Tuning a minibinder against an archaeal DUF4325 protein

The target is a DUF4325 domain-containing protein from Archaea, possibly just one domain of it: MLTSIHKKKKIQLAEFISKNLLLRNSADELFNHINNLKTNKITIDFDRIQSVTRAFTHQYLINKKKSNKNIIDSNISPHVKNMFDLIEKTKSASQEVNIY

The starting design is an 87-residue minibinder: SEEEIRRKIRELLDLFAEAFRANRDKVRELGVDVSSEGVVRRQIRRYFRILLDQVDPEQLPQLIRLIREGKFMEILEQLVRAYRRSQ

Predicted complex (target, then binder):
């Protein structure tokens, strides 16, 4: 077993999936990977993401809520944040990671 | 409306099929069988059905725009992964 338990893990979505995040399945693949990691604190880096769909974003937020991991979103652009906000306005308020 | 959605689906299918054929060599490199026109038509139907199952109708204009911007292979790669995961 690797000794990575004490390290943060950072996942670059543009490299892990694509610069354009389109499918519900892609959110599922991401969290399948995340939930198998040993680390508890994981930063999801949205740098270089050009677009997201409602389908991807909705599934991402569902999967994030279900995960036992401490998920921190970073480098979210204003247009991606607008999609996140649109979907989350129908849910209970929660503390969001600081988003640029 | 249903009529607007059907029109957008037809427009998207035409663009998807055109882009699939235009990128046949790259599609083959993904491990997708493109050995004959009959096979190509079957593959187009397969992946297009997955696309429609994976997205919401209001996203159709966004998908059309992405294909027109030359992003077809990004779309197809995600569809191929979805297909393989479902097997």
């Amino acid at each position: 077993m690797l000794t990575s338990i004490h390290k943060k893990k950072k996942i670059q979505l543009a490299e892990f999936i694509s610069k354009n995040l389109l499918l519900r399945n892609s959110a599922d693949e991401l969290f399948n990977h995340i939930n198998n990691l040993k680390t508890n604190k994981i930063t999801i880096d949205f740098d270089r993401i050009q677009s997201v769909t409602r389908a991807f974003t909705h599934q991402y937020l569902i999967n994030k809520k279900k995960s036992n991991k401490n998920i921190i979103d970073s480098n979210i652009s204003p247009h991606v944040k607008n999609m996140f906000d649109l979907i989350e306005k129908t849910k209970s308020a929660s503390q969001e990671v600081n988003i640029y | 409306s249903e009529e607007e959605i059907r029109r957008k689906i037809r427009e998207l299918l035409d663009l998807f099929a055109e882009a699939f054929r235009a990128n046949r060599d790259k599609v083959r490199e993904l491990g997708v069988d493109v050995s004959s026109e009959g096979v190509v038509r079957r593959q187009i139907r397969r992946y297009f059905r997955i696309l429609l199952d994976q997205v919401d109708p209001e996203q159709l204009p966004q998908l059309i725009r992405l294909i027109r911007e030359g992003k077809f292979m990004e779309i197809l790669e995600q569809l191929v992964r979805a297909y393989r995961r479902s097997q």

The binder's helix 4 lies along the target's Ile17 to Glu29 stretch, including the loop residues Leu22 and Leu23. The end of helix 2 and the following loop meet target Arg24 and Asn25, while helix 3 reaches across to target Val52 through Ala55. No binding measurements enter this account, and every structure and effect is a prediction.

1. What does Q54F + Q62M do? Binder Gln54, in helix 2, rests on target Leu23 and Asn25 and hydrogen-bonds to the backbone of Arg24 and Asn25. Binder Gln62, in helix 3, bonds to the target's Val52 backbone. Predicted binding is sharply reduced, and no reliable complex emerges. Neither new side chain can replace an amide's hydrogen bonding, a plausible cause.

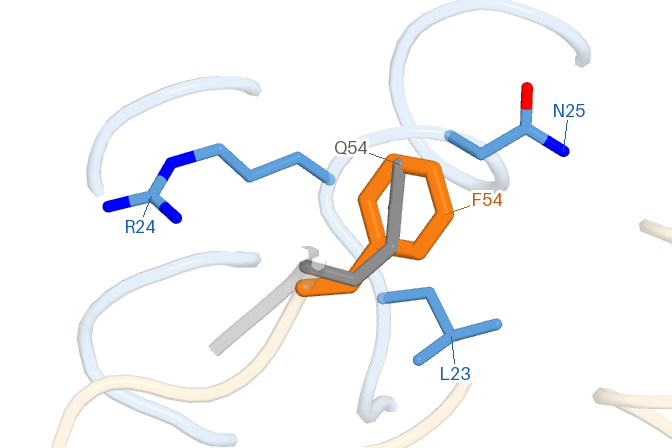
Q54F is shown beside target Leu23, Arg24 and Asn25, with the old side chain gray, the new one orange and target residues blue. Only one of the repeated predictions is pictured each time, with dashes for its possible hydrogen bonds; some don't hold up in repeat predictions, and the text doesn't count them.

2. How does D56R + A82Y fare? The binder's loop residue Asp56 forms a salt bridge with target Arg24, and Ala82 in helix 4 sits against target Asn25. The pair greatly reduces predicted binding, leaving the placement uncertain. Arginine may repel Arg24, or tyrosine may overfill alanine's space.

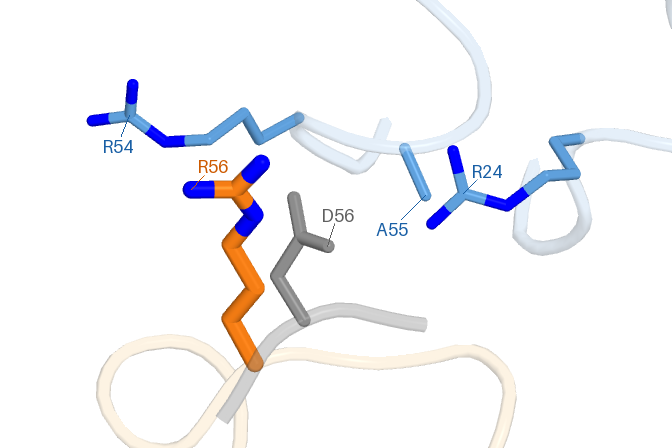
D56R is shown with target Arg24, Arg54 and Ala55.

3. What follows from Q54E + K71Y? Binder Gln54 bonds to the target's Arg24 and Asn25 backbone, and Lys71 in helix 4 bonds to target Gln50. Predicted binding is reduced. Tyr71 keeps the Gln50 bond. Glu54 gains a salt bridge to target Arg24 but lets go of Asn25, and binder Asp56 loses its own bridge. The new charge seems only to replace an existing pairing.

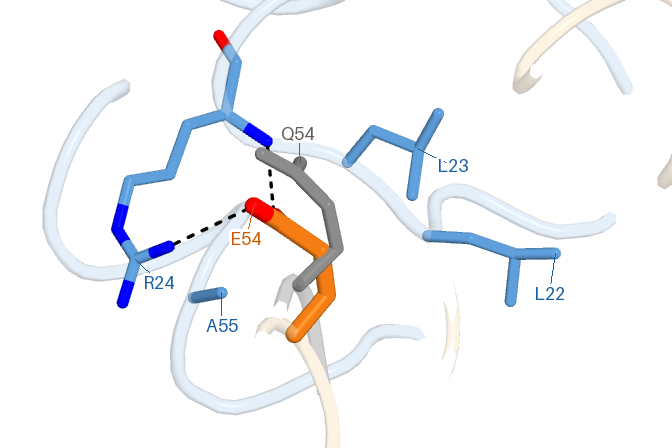
Q54E is shown with target Leu22, Leu23, Arg24 and Ala55, the old binder laid onto the new pose.

4. What about Q59R + L66F, both in helix 3? Binder Gln59 bonds to target Thr53 and leans on Arg54 and Ala55, while Leu66 contacts target Leu22. The result is a large reduction in predicted binding, with no dependable pose. A positive charge beside target Arg54 could be responsible, as could a bulky ring against Leu22.

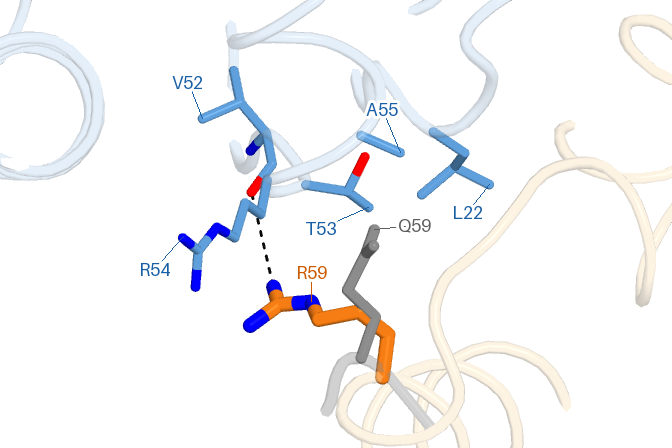
Q59R is shown among target Leu22, Val52, Thr53, Arg54 and Ala55.

5. Where does Q54M + L66I lead? Binder Gln54 bonds to the backbone of target Arg24 and Asn25, and Leu66 lies on target Leu22. Predicted binding is much reduced, and the binder finds no settled position. Methionine lacks the amide, and isoleucine branches nearer the backbone than leucine, so either polarity or shape may matter.

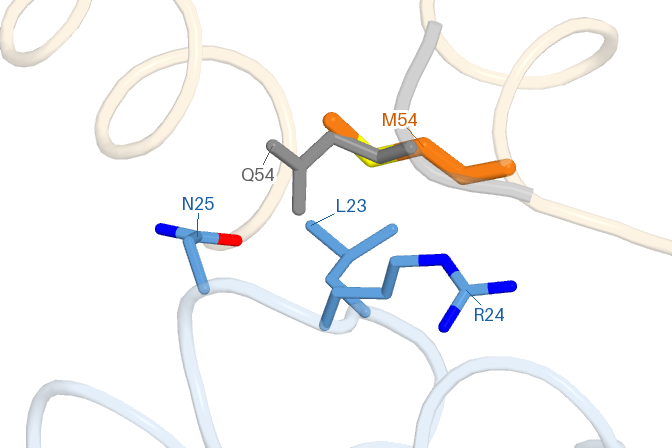
Q54M is shown next to target Leu23, Arg24 and Asn25.

6. What is the effect of E58P + E74L? Binder Glu58, in helix 3, pairs with target Arg54, and Glu74, in helix 4, hydrogen-bonds to target Ser18 and Asn20. These mutations reduce predicted binding severely and yield no trustworthy pose. Both remove a carboxylate from polar partners, and proline might also disturb the helix.

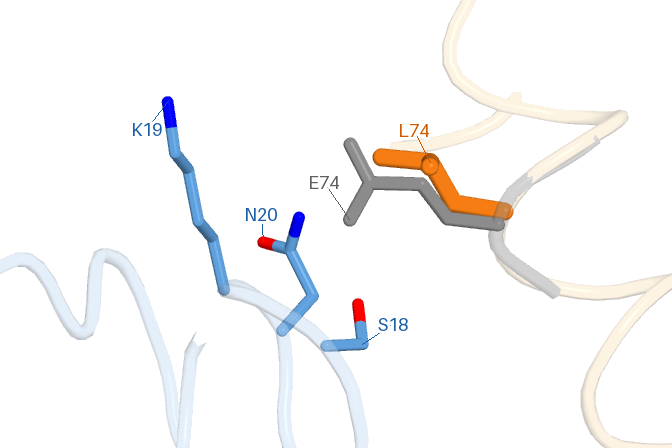
E74L is shown with target Ser18, Lys19 and Asn20.

7. How does Q54Y + L66T compare with the working design? Binder Gln54 fits against target Leu23 through Asn25, and Leu66 covers target Leu22. Predicted binding is heavily reduced, with the docking unresolved. Tyrosine may be too large for glutamine's place, and threonine offers Leu22 less nonpolar surface.

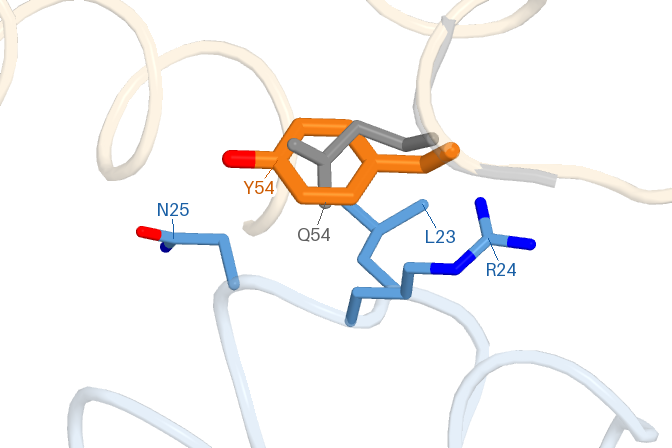
Q54Y is shown by target Leu23, Arg24 and Asn25, the variant laid onto the earlier pose.

8. What happens with Q62H + L66V? In helix 3, binder Gln62 bonds to the target's Val52 backbone and Leu66 touches target Leu22. Predicted binding ends up far lower, without a convincing complex. Histidine may miss glutamine's bonding geometry, and valine may fall short of Leu22.

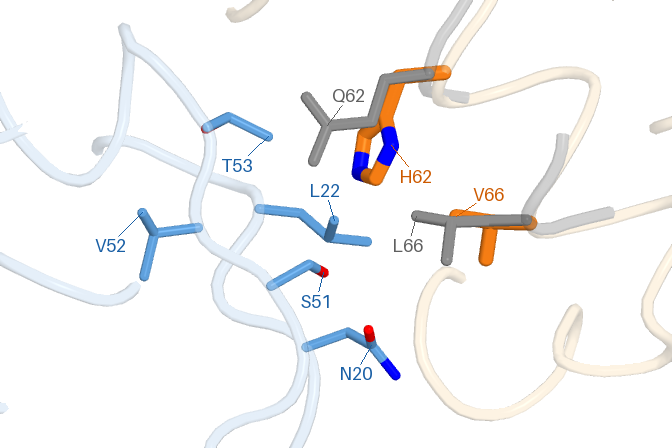
Q62H + L66V is shown with target Asn20, Leu22, Ser51, Val52 and Thr53.

9. What does V55I + L79T bring? The binder's loop residue Val55 only grazes target Leu22, Leu23, Arg24 and Ala55, while Leu79 in helix 4 presses on Leu23. Predicted binding is improved, and this becomes the working design. Ile55 and Thr79 both make only faint contact, and binder Arg85 gains a salt bridge with target Asp28. These contacts do not clearly explain the gain, and neither mutation can be credited alone.

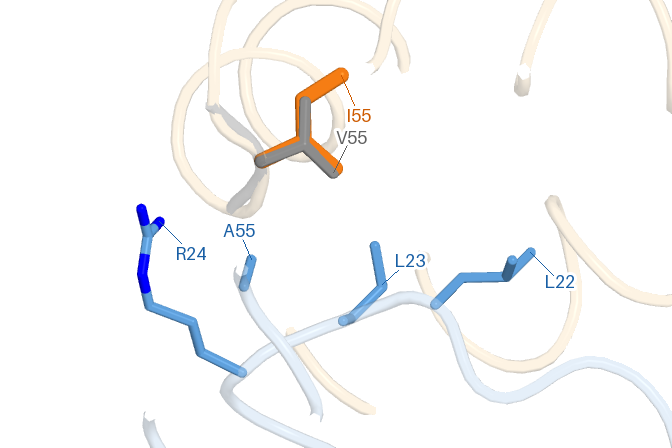
V55I is shown near target Leu22, Leu23, Arg24 and Ala55.

10. How does L51F + I75R turn out? Binder Leu51, in helix 2, just brushes target Leu23, and Ile75, in helix 4, sits on target Leu22. A steep reduction in predicted binding follows, with no credible pose. Arginine probably suits this greasy patch poorly, though phenylalanine could also crowd it.

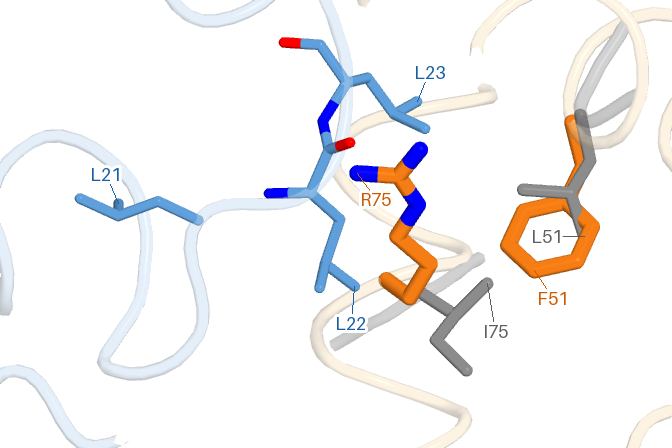
L51F + I75R is shown with target Leu21, Leu22 and Leu23, the variant laid onto the earlier pose.

11. What comes of I55Y + Q78E? Binder Ile55 skims the target. Gln78, in helix 4, nestles against target Ile17, Leu22 and Leu23, bonding to Ser26 and the backbone of Asn20 and Leu22. Predicted binding is strongly reduced, and no clear pose is found. Glutamate cannot donate hydrogen bonds as glutamine does and may bury a charge, while tyrosine may not fit the loop.

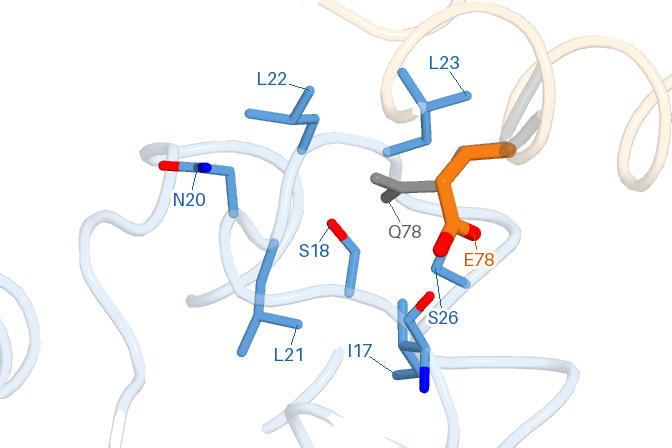
Q78E is shown amid target Ile17, Ser18, Asn20, Leu21, Leu22, Leu23 and Ser26, the variant laid onto the earlier pose.

12. What does R49K + Q54E do in helix 2? Binder Arg49 has no lasting target contact, and Gln54 bonds to the target's Arg24 and Asn25 backbone. Predicted binding is essentially unchanged, so the working design stays. Lys49 also makes no steady contact, and Glu54 again takes target Arg24 from binder Asp56. The loss in design 3 may therefore reflect K71Y, although the designs also differ elsewhere.

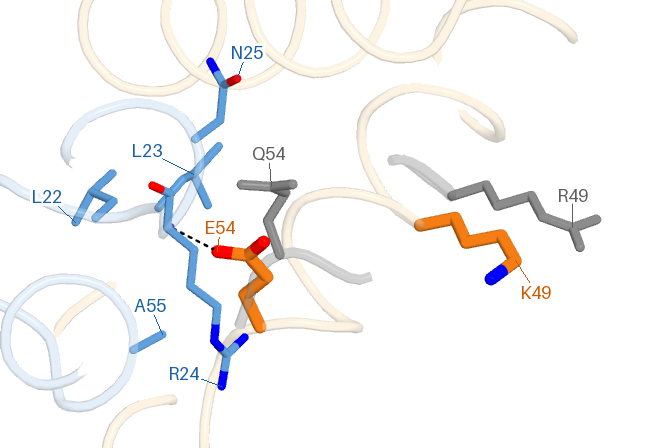
R49K + Q54E is shown with target Leu22, Leu23, Arg24, Asn25 and Ala55.

13. How does Q62Y + L66S perform? Binder Gln62 bonds to the target's Val52 backbone, and Leu66 rests on target Leu22. Predicted binding is greatly reduced. Tyr62 reaches target Leu22 and Thr53 and bonds to Ser51, but Ser66 has no steady contact. Binder Gln59, Lys71 and Glu74 lose hydrogen bonds too. The ring apparently cannot make up for what is lost.

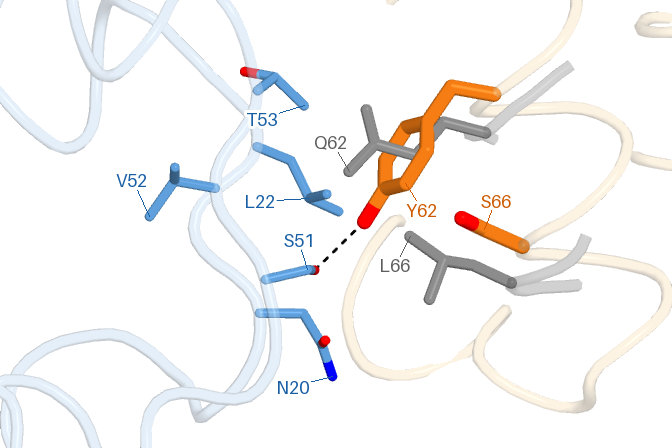
Q62Y + L66S is shown with target Asn20, Leu22, Ser51, Val52 and Thr53.

14. What results from Q54N + Q59D? Binder Gln54 touches target Leu23 through Asn25, and Gln59 bonds to target Thr53 and leans on Arg54. The pair improves predicted binding and is carried forward. Asn54 keeps the Leu23 contact and bonds to the Arg24 and Asn25 backbone. Asp59 trades the Thr53 bond for bonds to the backbone of target Arg54 and Ala55. Binder Ile55 gains a backbone bond to target Arg24, although Arg85 loses its bridge to target Asp28. Shorter side chains may allow a closer fit, and aspartate suits backbone NH groups at the start of a helix, but the two contributions cannot be separated.

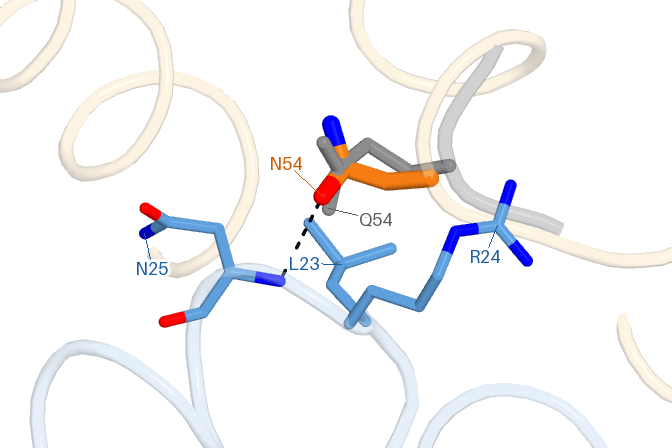
Q54N is shown beside target Leu23, Arg24 and Asn25.

15. What about E74D + R85F, both in helix 4? Binder Glu74 bonds to target Ser18 and Asn20, while Arg85 bonds to target Asn25 and lies over Asp28 and Glu29. Predicted binding stays about level, and neither mutation is kept. Asp74 retains both partners, though not the Asn20 backbone bond, and Phe85 lies on target Asn25, Glu29 and Asn32. Binder Gln78 gains a bond to target Ser18 but loses other contacts. Gains and losses seem to cancel.

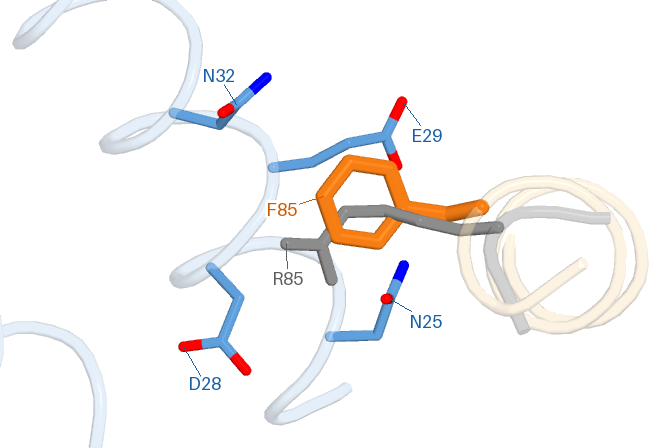
R85F is shown with target Asn25, Asp28, Glu29 and Asn32.

16. Where does I55L + R85Y leave the design? Binder Ile55 bonds through its backbone to target Arg24, and Arg85 meets target Asn25, Asp28 and Glu29. There is no real change in predicted binding, and the working design stands. Leu55 keeps the backbone bond and adds contact with target Leu23, while Tyr85 rests on Asn25 and Glu29. Ring packing may substitute for arginine's hydrogen bond.

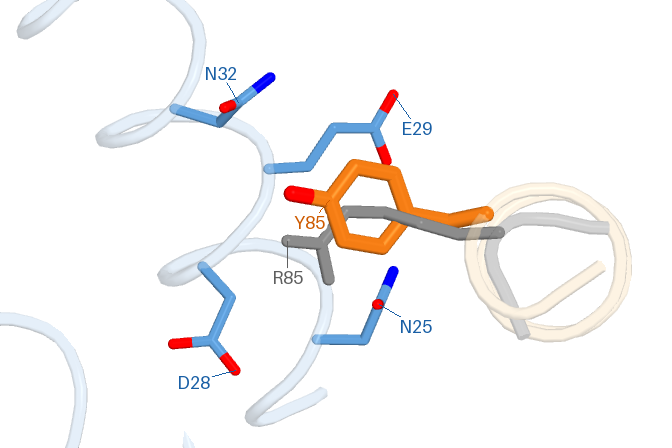
R85Y is shown with target Asn25, Asp28, Glu29 and Asn32.

The best overall is design 14, carrying Q54N + V55I + Q59D + L79T. Its modelled interface is confident, and its predicted binding is greatly improved over the start. Its sequence is: SEEEIRRKIRELLDLFAEAFRANRDKVRELGVDVSSEGVVRRQIRRYFRILLDNIDPEDLPQLIRLIREGKFMEILEQTVRAYRRSQ

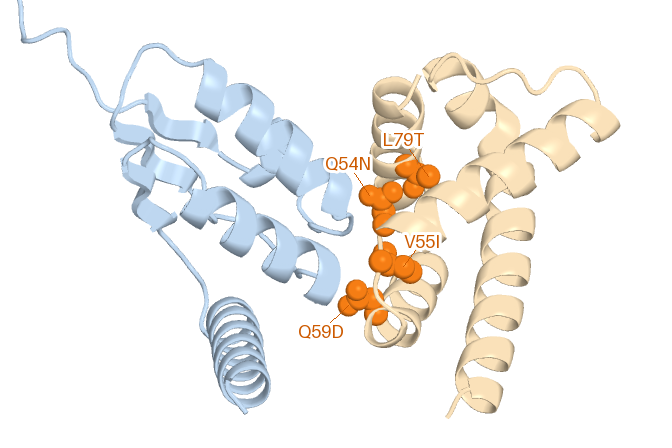
The final complex has the target in pale blue, the binder in pale orange and the side chains changed from the start as orange spheres.

The predictions favor nonpolar cover for target Leu22, surrounded by hydrogen bonds to the target's backbone. Binder Leu66 and Ile75 supply the cover, and Gln62 and Gln78 bond alongside it. Every design altering one of these does much worse, although always with a second mutation present.

The favored combination also has asparagine at binder position 54, against target Leu23 through Asn25, and aspartate at 59, against the backbone of target Arg54 and Ala55. Acidic residues at binder 56 and 58 face the target's arginines, and one at 74 serves target Ser18 and Asn20. Binder Arg81 pairs with target Glu29. Position 55 accepts isoleucine or leucine, 79 accepts threonine, and 85 tolerates an aromatic ring without evident gain.

As far as paired mutations can tell, the predictions argue against large or nonpolar side chains at binder 54, positive charge at 56 or 59, charge at 75 or 78, bulk at 55 or 82, and any of the tested replacements for Gln62 or Leu66.